Side-chain replacements in a minibinder against a minor tail protein

The starting design was a 69-residue minibinder of three helices, which lay with its second helix along the surface of its target, a minor tail protein. All structures and binding outcomes described here were computed, not measured.

Target sequence: MTLVYGTPLVAPPPPVSPWARSGMVWTGWDGSEWNLSDPAGGVFITGDVEGLGMPTHQAWVGESPAVHGQYYRGHVVEPRSVFWPIYLYSDAGTDEWMDLDRAFWRSLQPGKHGKWSVTTLRGGTRSLSCRFVDDGRHAFPRDPMVRGWASYGVTLVADSPFWTGEPVRRTWSDGEESDIFAQRMPLKIVSGSQLGSAKMTNEGDLEAWPVWTIKGPLSSVTVGVDGATVQWNVALTGSDILVIDTDPTVQCAWLNGVDVTSQLGTANFAPIPAGHELPLSLTMAGTGSVEASISPRFYRAW

Starting design: MTPREALELAIAALRRRAEENGDDDDDDDDVELADFQIFNLEFVYNRLEKRGDEEDERDFIAMAGNIIR

Backbone model:
């Protein structure tokens, strides 16, 4: 008896990659998802993948005729080149192969950004925003519709060359004393508190810029990193959501989706440096909440 | 070169690269990458060997050769 894919007489289960549930996933600009580490899906990586390691960089140096060697002056990290050796197959006939091939290539369009996610045992999931560059391994000499497979060399680029880890989120709120405490100690709860033990750790290789999500009811709120603060001095109702994005390329605030950046008081945006845990500057007047979110960034995919 | 020989050389290359890149803290992740690349390459080899097409075997040798280099 010969085992034949597609129409087996008596078949064992298809082999399953040890890493079929994770490993490498491409999410196309169109929302399609491709498990590139799992042969069962029909589209997968077959050889050396490139783009997982340290990025290339340009360095600037100085030299002096009176000194051996040179002086390091600084560097910039270059866009990341990515390469996938892809095997694309279907044992379900020519029409199925063509549908699979068209769907995969639709996910790879010039100028359209997809997401390449790599999941490892120790590194968790890290993601890279990529766009298609070149398919220089397109030319097999035989018709893939006849043989039911093709092998491609797919080149992409990550214009932002850093792998982004899973978001780290922390939420804080200021509560009022309960009625039971009022019976024992008739204290008046005053508005305004500082969450003096609030901290956030950036385990990434690069600085991280928080996104603050603030929910009312609050009469005022101040958020920030280690004394660099951003103030909102307008009342928020219990249905209000204020988002402040401190990333240098954004630096905006939205109240319920409406740009309110000009209504910020002090706006001293600061990051959490790589590998640091820093205290947060959190002051709120009311019973709302503050969430800080960072996405750590890494040089390597793990 | 036979397809089997090409497979064995490519597997050796992938394992060698995992050893050269690994250290104590990240060694499991480098091995995990090499293991799934080897599994996928073996999947292609076995699929093409079962088909018995000499042109497919030649194409496999070319694919493996890219890994060896």
């Amino acid at each position: 008896m010969t085992l034949v894919y597609g129409t087996p007489l008596v078949a064992p289960p298809p082999p399953v990659s040890p890493w079929a549930r994770s490993g490498m996933v491409w999410t196309g600009w169109d929302g399609s998802e491709w498990n590139l580490s799992d042969p069962a899906g029909g589209v997968f990586i077959t050889g050396d993948v490139e783009g997982l390691g340290m990025p290339t960089h340009q360095a600037w140096v100085g030299e002096s005729p009176a000194v051996h060697g040179q002086y390091y002056r600084g560097h910039v990290v270059e866009p990341r080149s990515v390469f996938w050796p892809i095997y694309l197959y279907s044992d379900a006939g020519t029409d199925e192969w063509m549908d699979l091939d068209r769907a995969f290539w639709r996910s790879l369009q010039p100028g359209k950004h997809g997401k390449w996610s790599v999941t490892t045992l120790r590194g968790g999931t890290r993601s890279l925003s990529c766009r298609f560059v070149d398919d220089g391994r397109h030319a097999f000499p035989r018709d893939p519709m006849v043989r039911g497979w093709a092998s491609y060399g797919v080149t992409l680029v990550a214009d932002s060359p850093f792998w982004t880890g899973e978001p780290v989120r922390r939420t804080w709120s200021d509560g009022e004393e309960s009625d039971i405490f009022a019976q024992r100690m008739p204290l008046k709860i005053v508005s305004g508190s500082q969450l003096g033990s609030a901290k956030m750790t950036n385990e990434g290789d690069l600085e991280a810029w928080p996104v603050w999500t603030i929910k009312g009811p609050l009469s005022s709120v101040t958020v920030g990193v280690d004394g660099a603060t951003v103030q909102w001095n307008v009342a928020l109702t219990g249905s209000d959501i204020l988002v402040i994005d401190t990333d240098p390329t954004v630096q905006c605030a939205w109240l319920n989706g409406v740009d309110v950046t000009s209504q910020l008081g002090t706006a001293n945006f600061a990051p959490i440096p790589a590998g640091h845990e820093l205290p947060l500057s959190l002051t709120m007047a009311g019973t709302g909440s503050v969430e800080a979110s960072i996405s750590p960034r890494f040089y390597r995919a793990w | 070169m036979t397809p089997r020989e090409a497979l064995e050389l490519a597997i050796a290359a992938l394992r060698r690269r995992a050893e050269e890149n690994g250290d104590d803290d990240d060694d499991d992740d480098d091995v995990e990458l090499a293991d799934f690349q080897i599994f996928n390459l073996e999947f292609v080899y076995n699929r093409l060997e079962k088909r018995g097409d000499e042109e497919d075997e030649r194409d496999f040798i070319a694919m493996a050769g890219n890994i060896i280099r």

At the beginning of helix 2, binder D29, D30 and L33 gathered around target W302. In the middle, binder F36, F39, N40, F43 and V44 covered a largely nonpolar surface that included target M24, P39 and F44. Near the end, binder R47 reached target Y87, Y89 and D91. Acidic residues of helix 3 paired with target R142 and R147, while R17 of helix 1 formed a salt bridge with target D48. Each trial made one replacement in the running best, initially this design.

The first trial was D30A, early in helix 2, and the variant was predicted to associate with the target more readily than the starting design. The aspartate had hydrogen-bonded to target W302 and rested against it, whereas alanine kept only the packing. Elsewhere, binder N40 gained a hydrogen bond to the backbone of target S37, and binder D25 lost its backbone hydrogen bond to target R122. Removing a charge from a very acidic stretch may have eased repulsion, and alanine also suits a helix. D30A was carried forward.

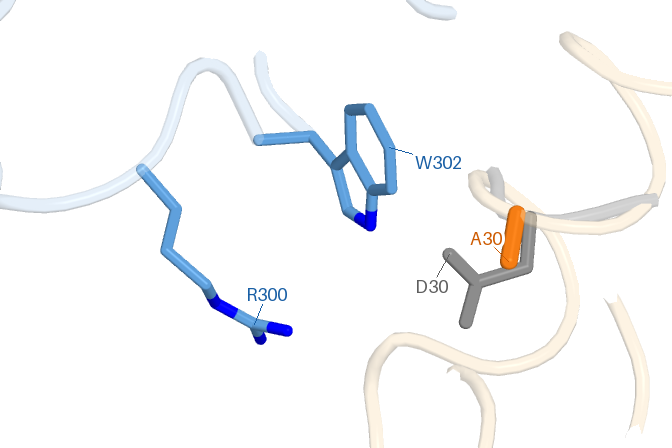
D30A beside target R300 and W302, with the old side chain in gray, the new one in orange and the target's residues in blue. Throughout, dashed lines are the polar contacts of just the one model drawn; the text follows the consensus of the predictions, so the two can differ.

In terms of predicted binding, L48M, late in helix 2, left the binder about on par with the running best. Leucine had leaned on target W149, while the more flexible methionine found no lasting partner. Binder M63 also lost its contact with that tryptophan. These losses apparently cost little, but the replacement was not kept.

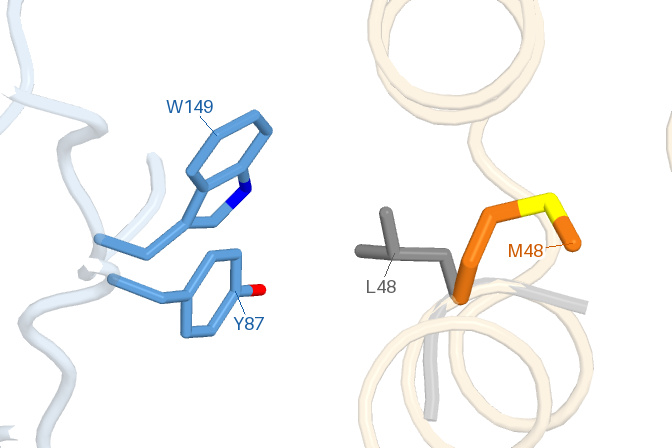
L48M with target Y87 and W149.

With D56I, in helix 3, the modelled interface was far worse than that of the running best. Aspartate had formed a salt bridge with target R147 and had both hydrogen-bonded to and packed against target W149. The variant could not be placed reliably on the target, so its contacts were unknown. Isoleucine can supply neither the charge nor the hydrogen bond, which plausibly explained the drop. Binder D56 stayed.

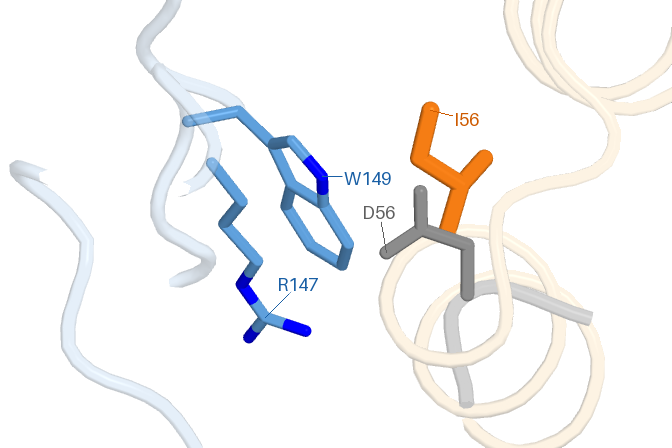
D56I laid onto the earlier design's pose, with target R147 and W149.

The takeaway for D25E, in the loop before helix 2, was that predicted binding held roughly steady. Aspartate had no persistent contact in the running best, and glutamate, with the same charge on a longer arm, only grazed target R122. That fitted a position at the rim of the interface. The running best was unchanged.

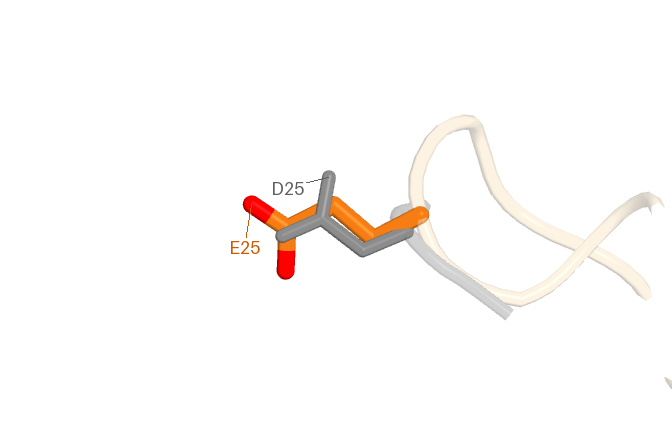
D25E, with no target residue near enough to be drawn.

The L48Y variant was predicted to associate far less readily than the running best. Leucine had packed against target W149, but no dependable bound arrangement emerged with tyrosine. Since methionine had given up that packing harmlessly, the likelier problem was fitting a large, rigid ring into the site. Leucine was retained.

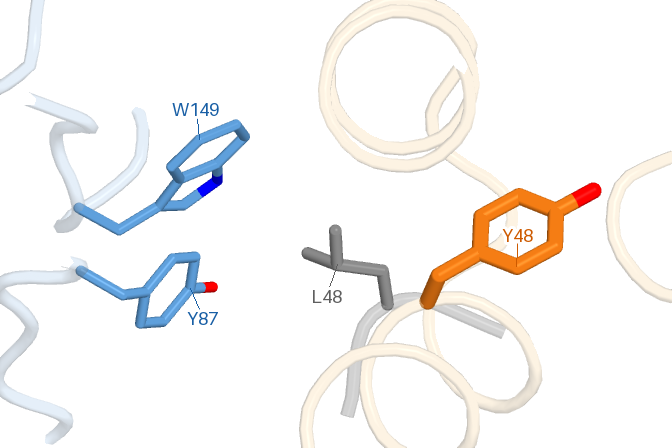
L48Y superimposed on the earlier design's pose, with target Y87 and W149.

F39I, in the middle of helix 2, made the binder inferior to the running best in computed binding. The phenyl ring had lain against target P15, S17, P18 and P39. Isoleucine held no steady contact, and binder M63 also came away from target W149. Aromatic faces stack well on proline rings, and the shorter, branched side chain probably could not reach them. The replacement was dropped.

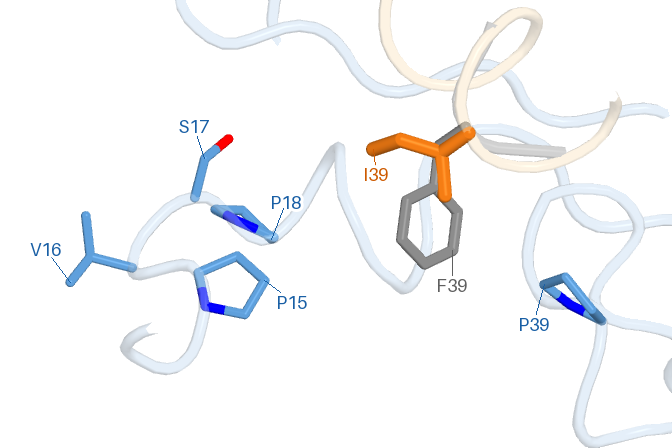
F39I among target P15, V16, S17, P18 and P39.

For R47A, near the end of helix 2, the predicted interface was far worse than that of the running best. Arginine had hydrogen-bonded to target Y87, lain along target Y89 and formed a salt bridge with target D91. The variant had no trustworthy placement, presumably because a methyl group offers neither the reach nor the polar chemistry for those interactions. Arginine stayed.

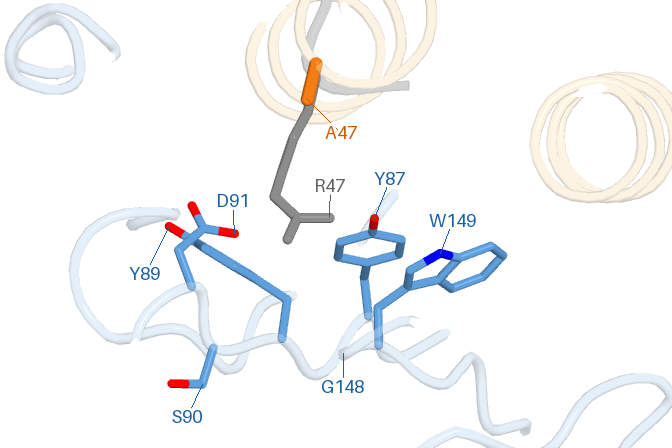
R47A laid onto the earlier design's pose, near target Y87, Y89 and D91.

For D53V, in the loop between helices 2 and 3, the upshot was little change in expected binding. Aspartate's salt bridge with target R142 gave way to a glancing contact from valine. An exposed ion pair often contributes little, and nearby binder E55 may have been enough to satisfy that arginine. The replacement was not adopted.

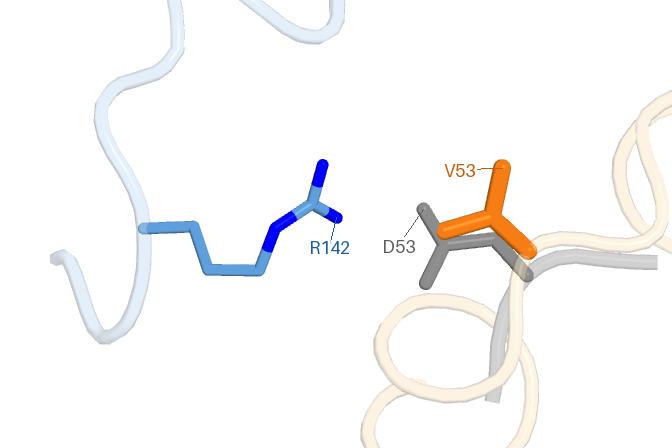
D53V beside target R142.

The R47Y variant was expected to associate far less readily than the running best. Arginine's contacts with target Y87, Y89 and D91 had no clear successors, because the position of the variant was uncertain. Tyrosine is large and can hydrogen-bond, yet it is uncharged, so bulk and polarity seemed insufficient here. The running best stood.

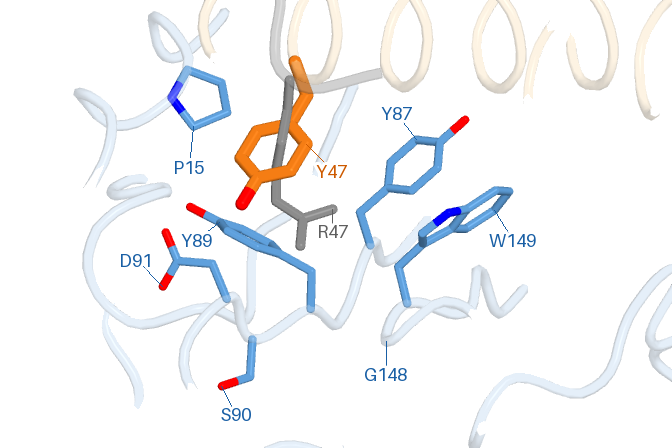
R47Y with target Y87, Y89, D91 and W149.

In modelled binding, A30M put the binder roughly level with the running best. Methionine packed against target W302, as alanine had. Binder D25 regained its backbone hydrogen bond to target R122, but the losses included binder L33's contact with target W302. The larger side chain seemed to redistribute packing without adding to it, and alanine remained.

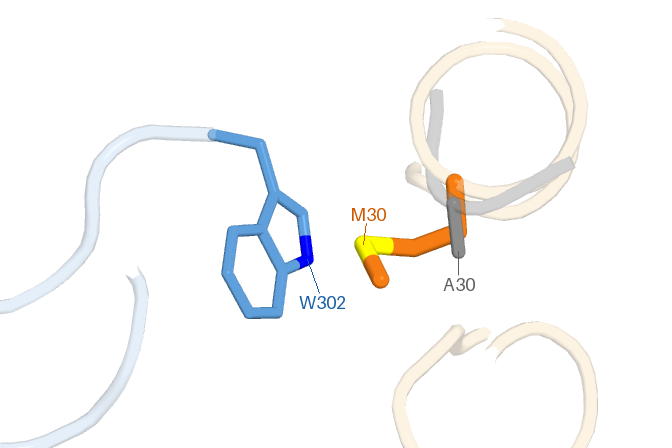
A30M beside target W302.

With Q37I, in the middle of helix 2, the computed interface was far better than that of the running best. Glutamine had merely brushed target T46, G47, D48 and V49, whereas isoleucine settled against target G47. Glycine leaves its backbone open to close approach, and a compact nonpolar group may have covered it without the cost of stripping water from an unpaired amide. The modest change in contacts did not by itself explain so large a gain. Q37I joined D30A in the running best.

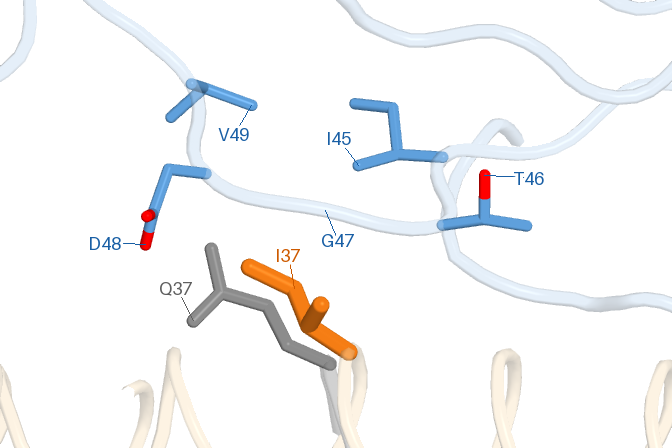
Q37I along target I45, T46, G47, D48 and V49.

The takeaway for D35E, also in helix 2, was that computed binding stayed about the same. Aspartate had rested against target W19, while glutamate made no regular contact. Binder D56 also lost a salt bridge with target R142. Neither interaction appeared decisive, and the replacement was set aside.

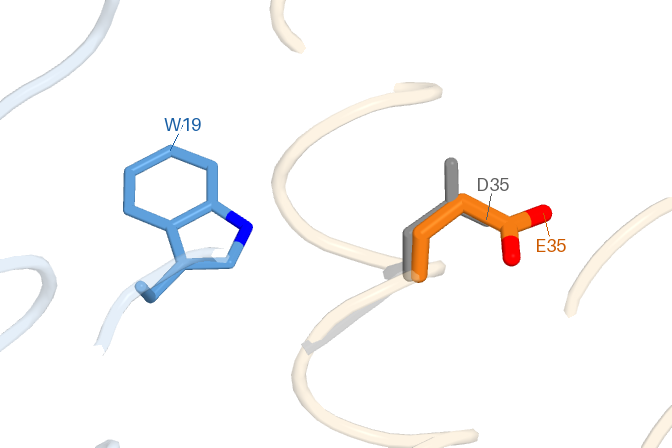
D35E beside target W19.

The L33N variant, altered early in helix 2, was predicted to associate far less readily than the running best. Leucine had packed against target T120 and W302. Asparagine kept only the tryptophan contact, and binder D29 stopped packing against target R122. A polar amide probably filled this sheltered spot poorly, and asparagine is also a weaker helix former. Leucine stayed.

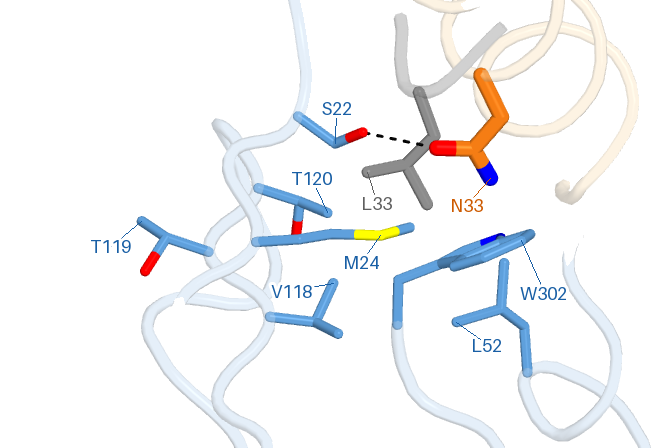
L33N near target M24, L52, T120 and W302.

As for binding the target, R47N was predicted to make the binder far inferior to the running best. No reliable complex emerged to show what replaced arginine's contacts with target Y87, Y89 and D91. Asparagine can hydrogen-bond, but it is short and neutral, and presumably could not span those partners. It was not kept.

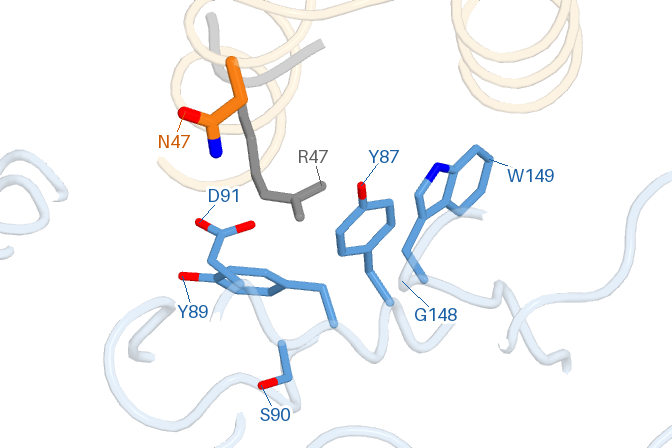
R47N superimposed on the earlier design's pose, near target Y87, Y89 and D91.

For F36M, in the middle of helix 2, the modelled interface was better than that of the running best. Methionine touched the same target residues as phenylalanine, namely W19, M24 and S37. Elsewhere, binder F39 gained packing against target W19, and binder D26 gained a salt bridge with target R300. The flexible chain may have preserved the nonpolar cover while letting its neighbours settle closer. F36M was carried forward with D30A and Q37I.

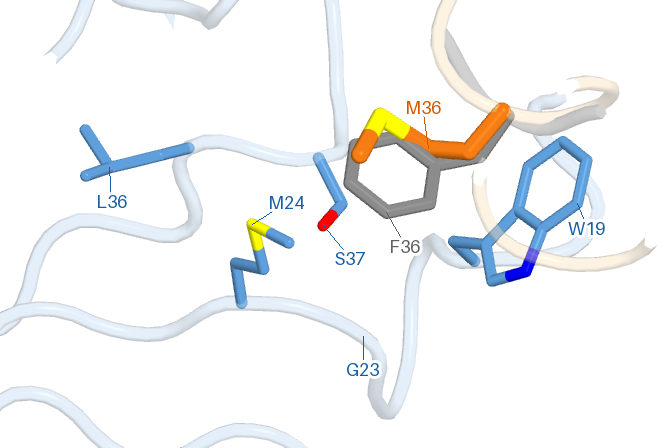
F36M among target W19, M24, L36 and S37.

The upshot of D29G, at the start of helix 2, was that predicted binding held about steady. Aspartate had hydrogen-bonded to target T120 and the backbone of target R122 and G123, and had packed against target T120, R122 and W302. Glycine only skimmed target T120 and W302, and binder D26 and E32 lost contacts too. The contacts did not explain why so much could be given up. Aspartate was retained.

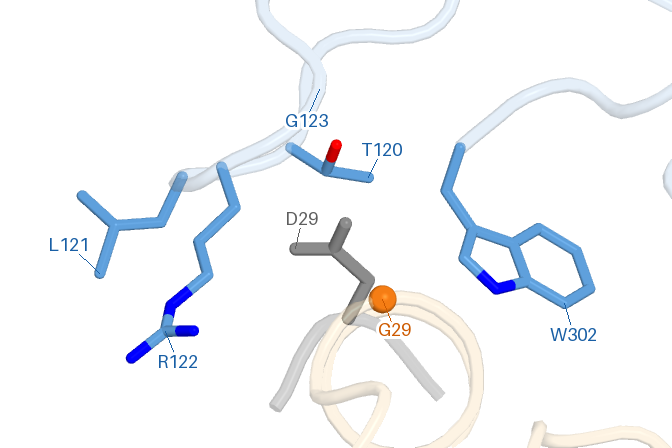
D29G with target T120, L121, R122, G123 and W302.

The R47H variant was computed to associate far less readily than the running best. Like arginine, histidine hydrogen-bonded to target Y87 and packed against target Y89. It also touched and hydrogen-bonded to target D91, but the salt bridge was gone. Among other shifts, binder F60 took over from binder M63 against target Y87. Histidine is mostly neutral, so this result, together with alanine, tyrosine and asparagine, suggested that the position needed a positive charge on a long side chain. Arginine stayed.

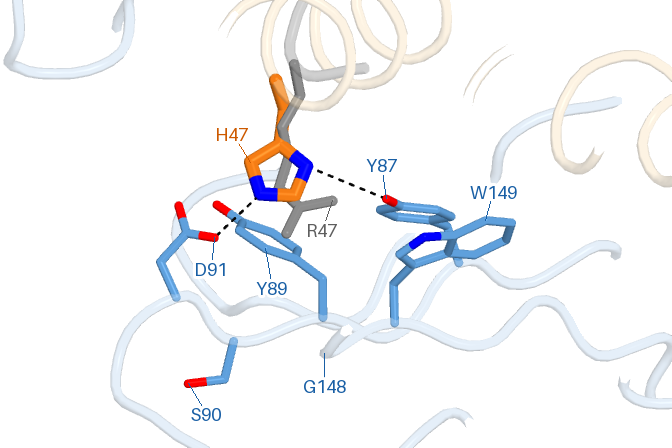
R47H with target Y87, Y89, D91 and W149.

The best design overall carried D30A, F36M and Q37I. It was predicted to bind far better than the starting design, and its interface was modelled with confidence.

Final design: MTPREALELAIAALRRRAEENGDDDDDDDAVELADMIIFNLEFVYNRLEKRGDEEDERDFIAMAGNIIR

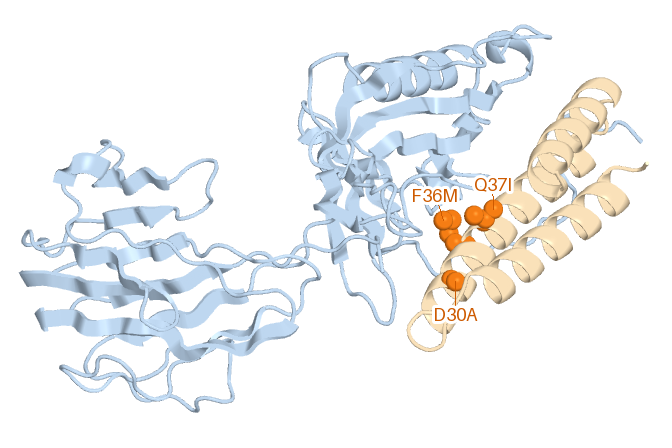
The final complex, with the target in pale blue, the binder in pale orange and the side chains that differ from the start as orange spheres.

Taken together, the predictions favored a second helix with nonpolar packing in its middle and charged anchors toward its end and beyond. On the binder, they preferred leucine at 33 against target W302, methionine at 36 against target W19 and M24, isoleucine at 37 over target G47, and an aromatic ring at 39 among the target's prolines. At binder position 30, alanine improved on aspartate and methionine added nothing further. The favored anchors were binder R47, facing target Y87, Y89 and D91, and binder D56, facing target R147 and W149. Binder positions 25, 29, 35 and 53 each tolerated the replacement tried there. The predictions argued against a polar amide at binder position 33, a shorter branched side chain at 39, a bulky ring at 48, and removing the charge at 47 or 56.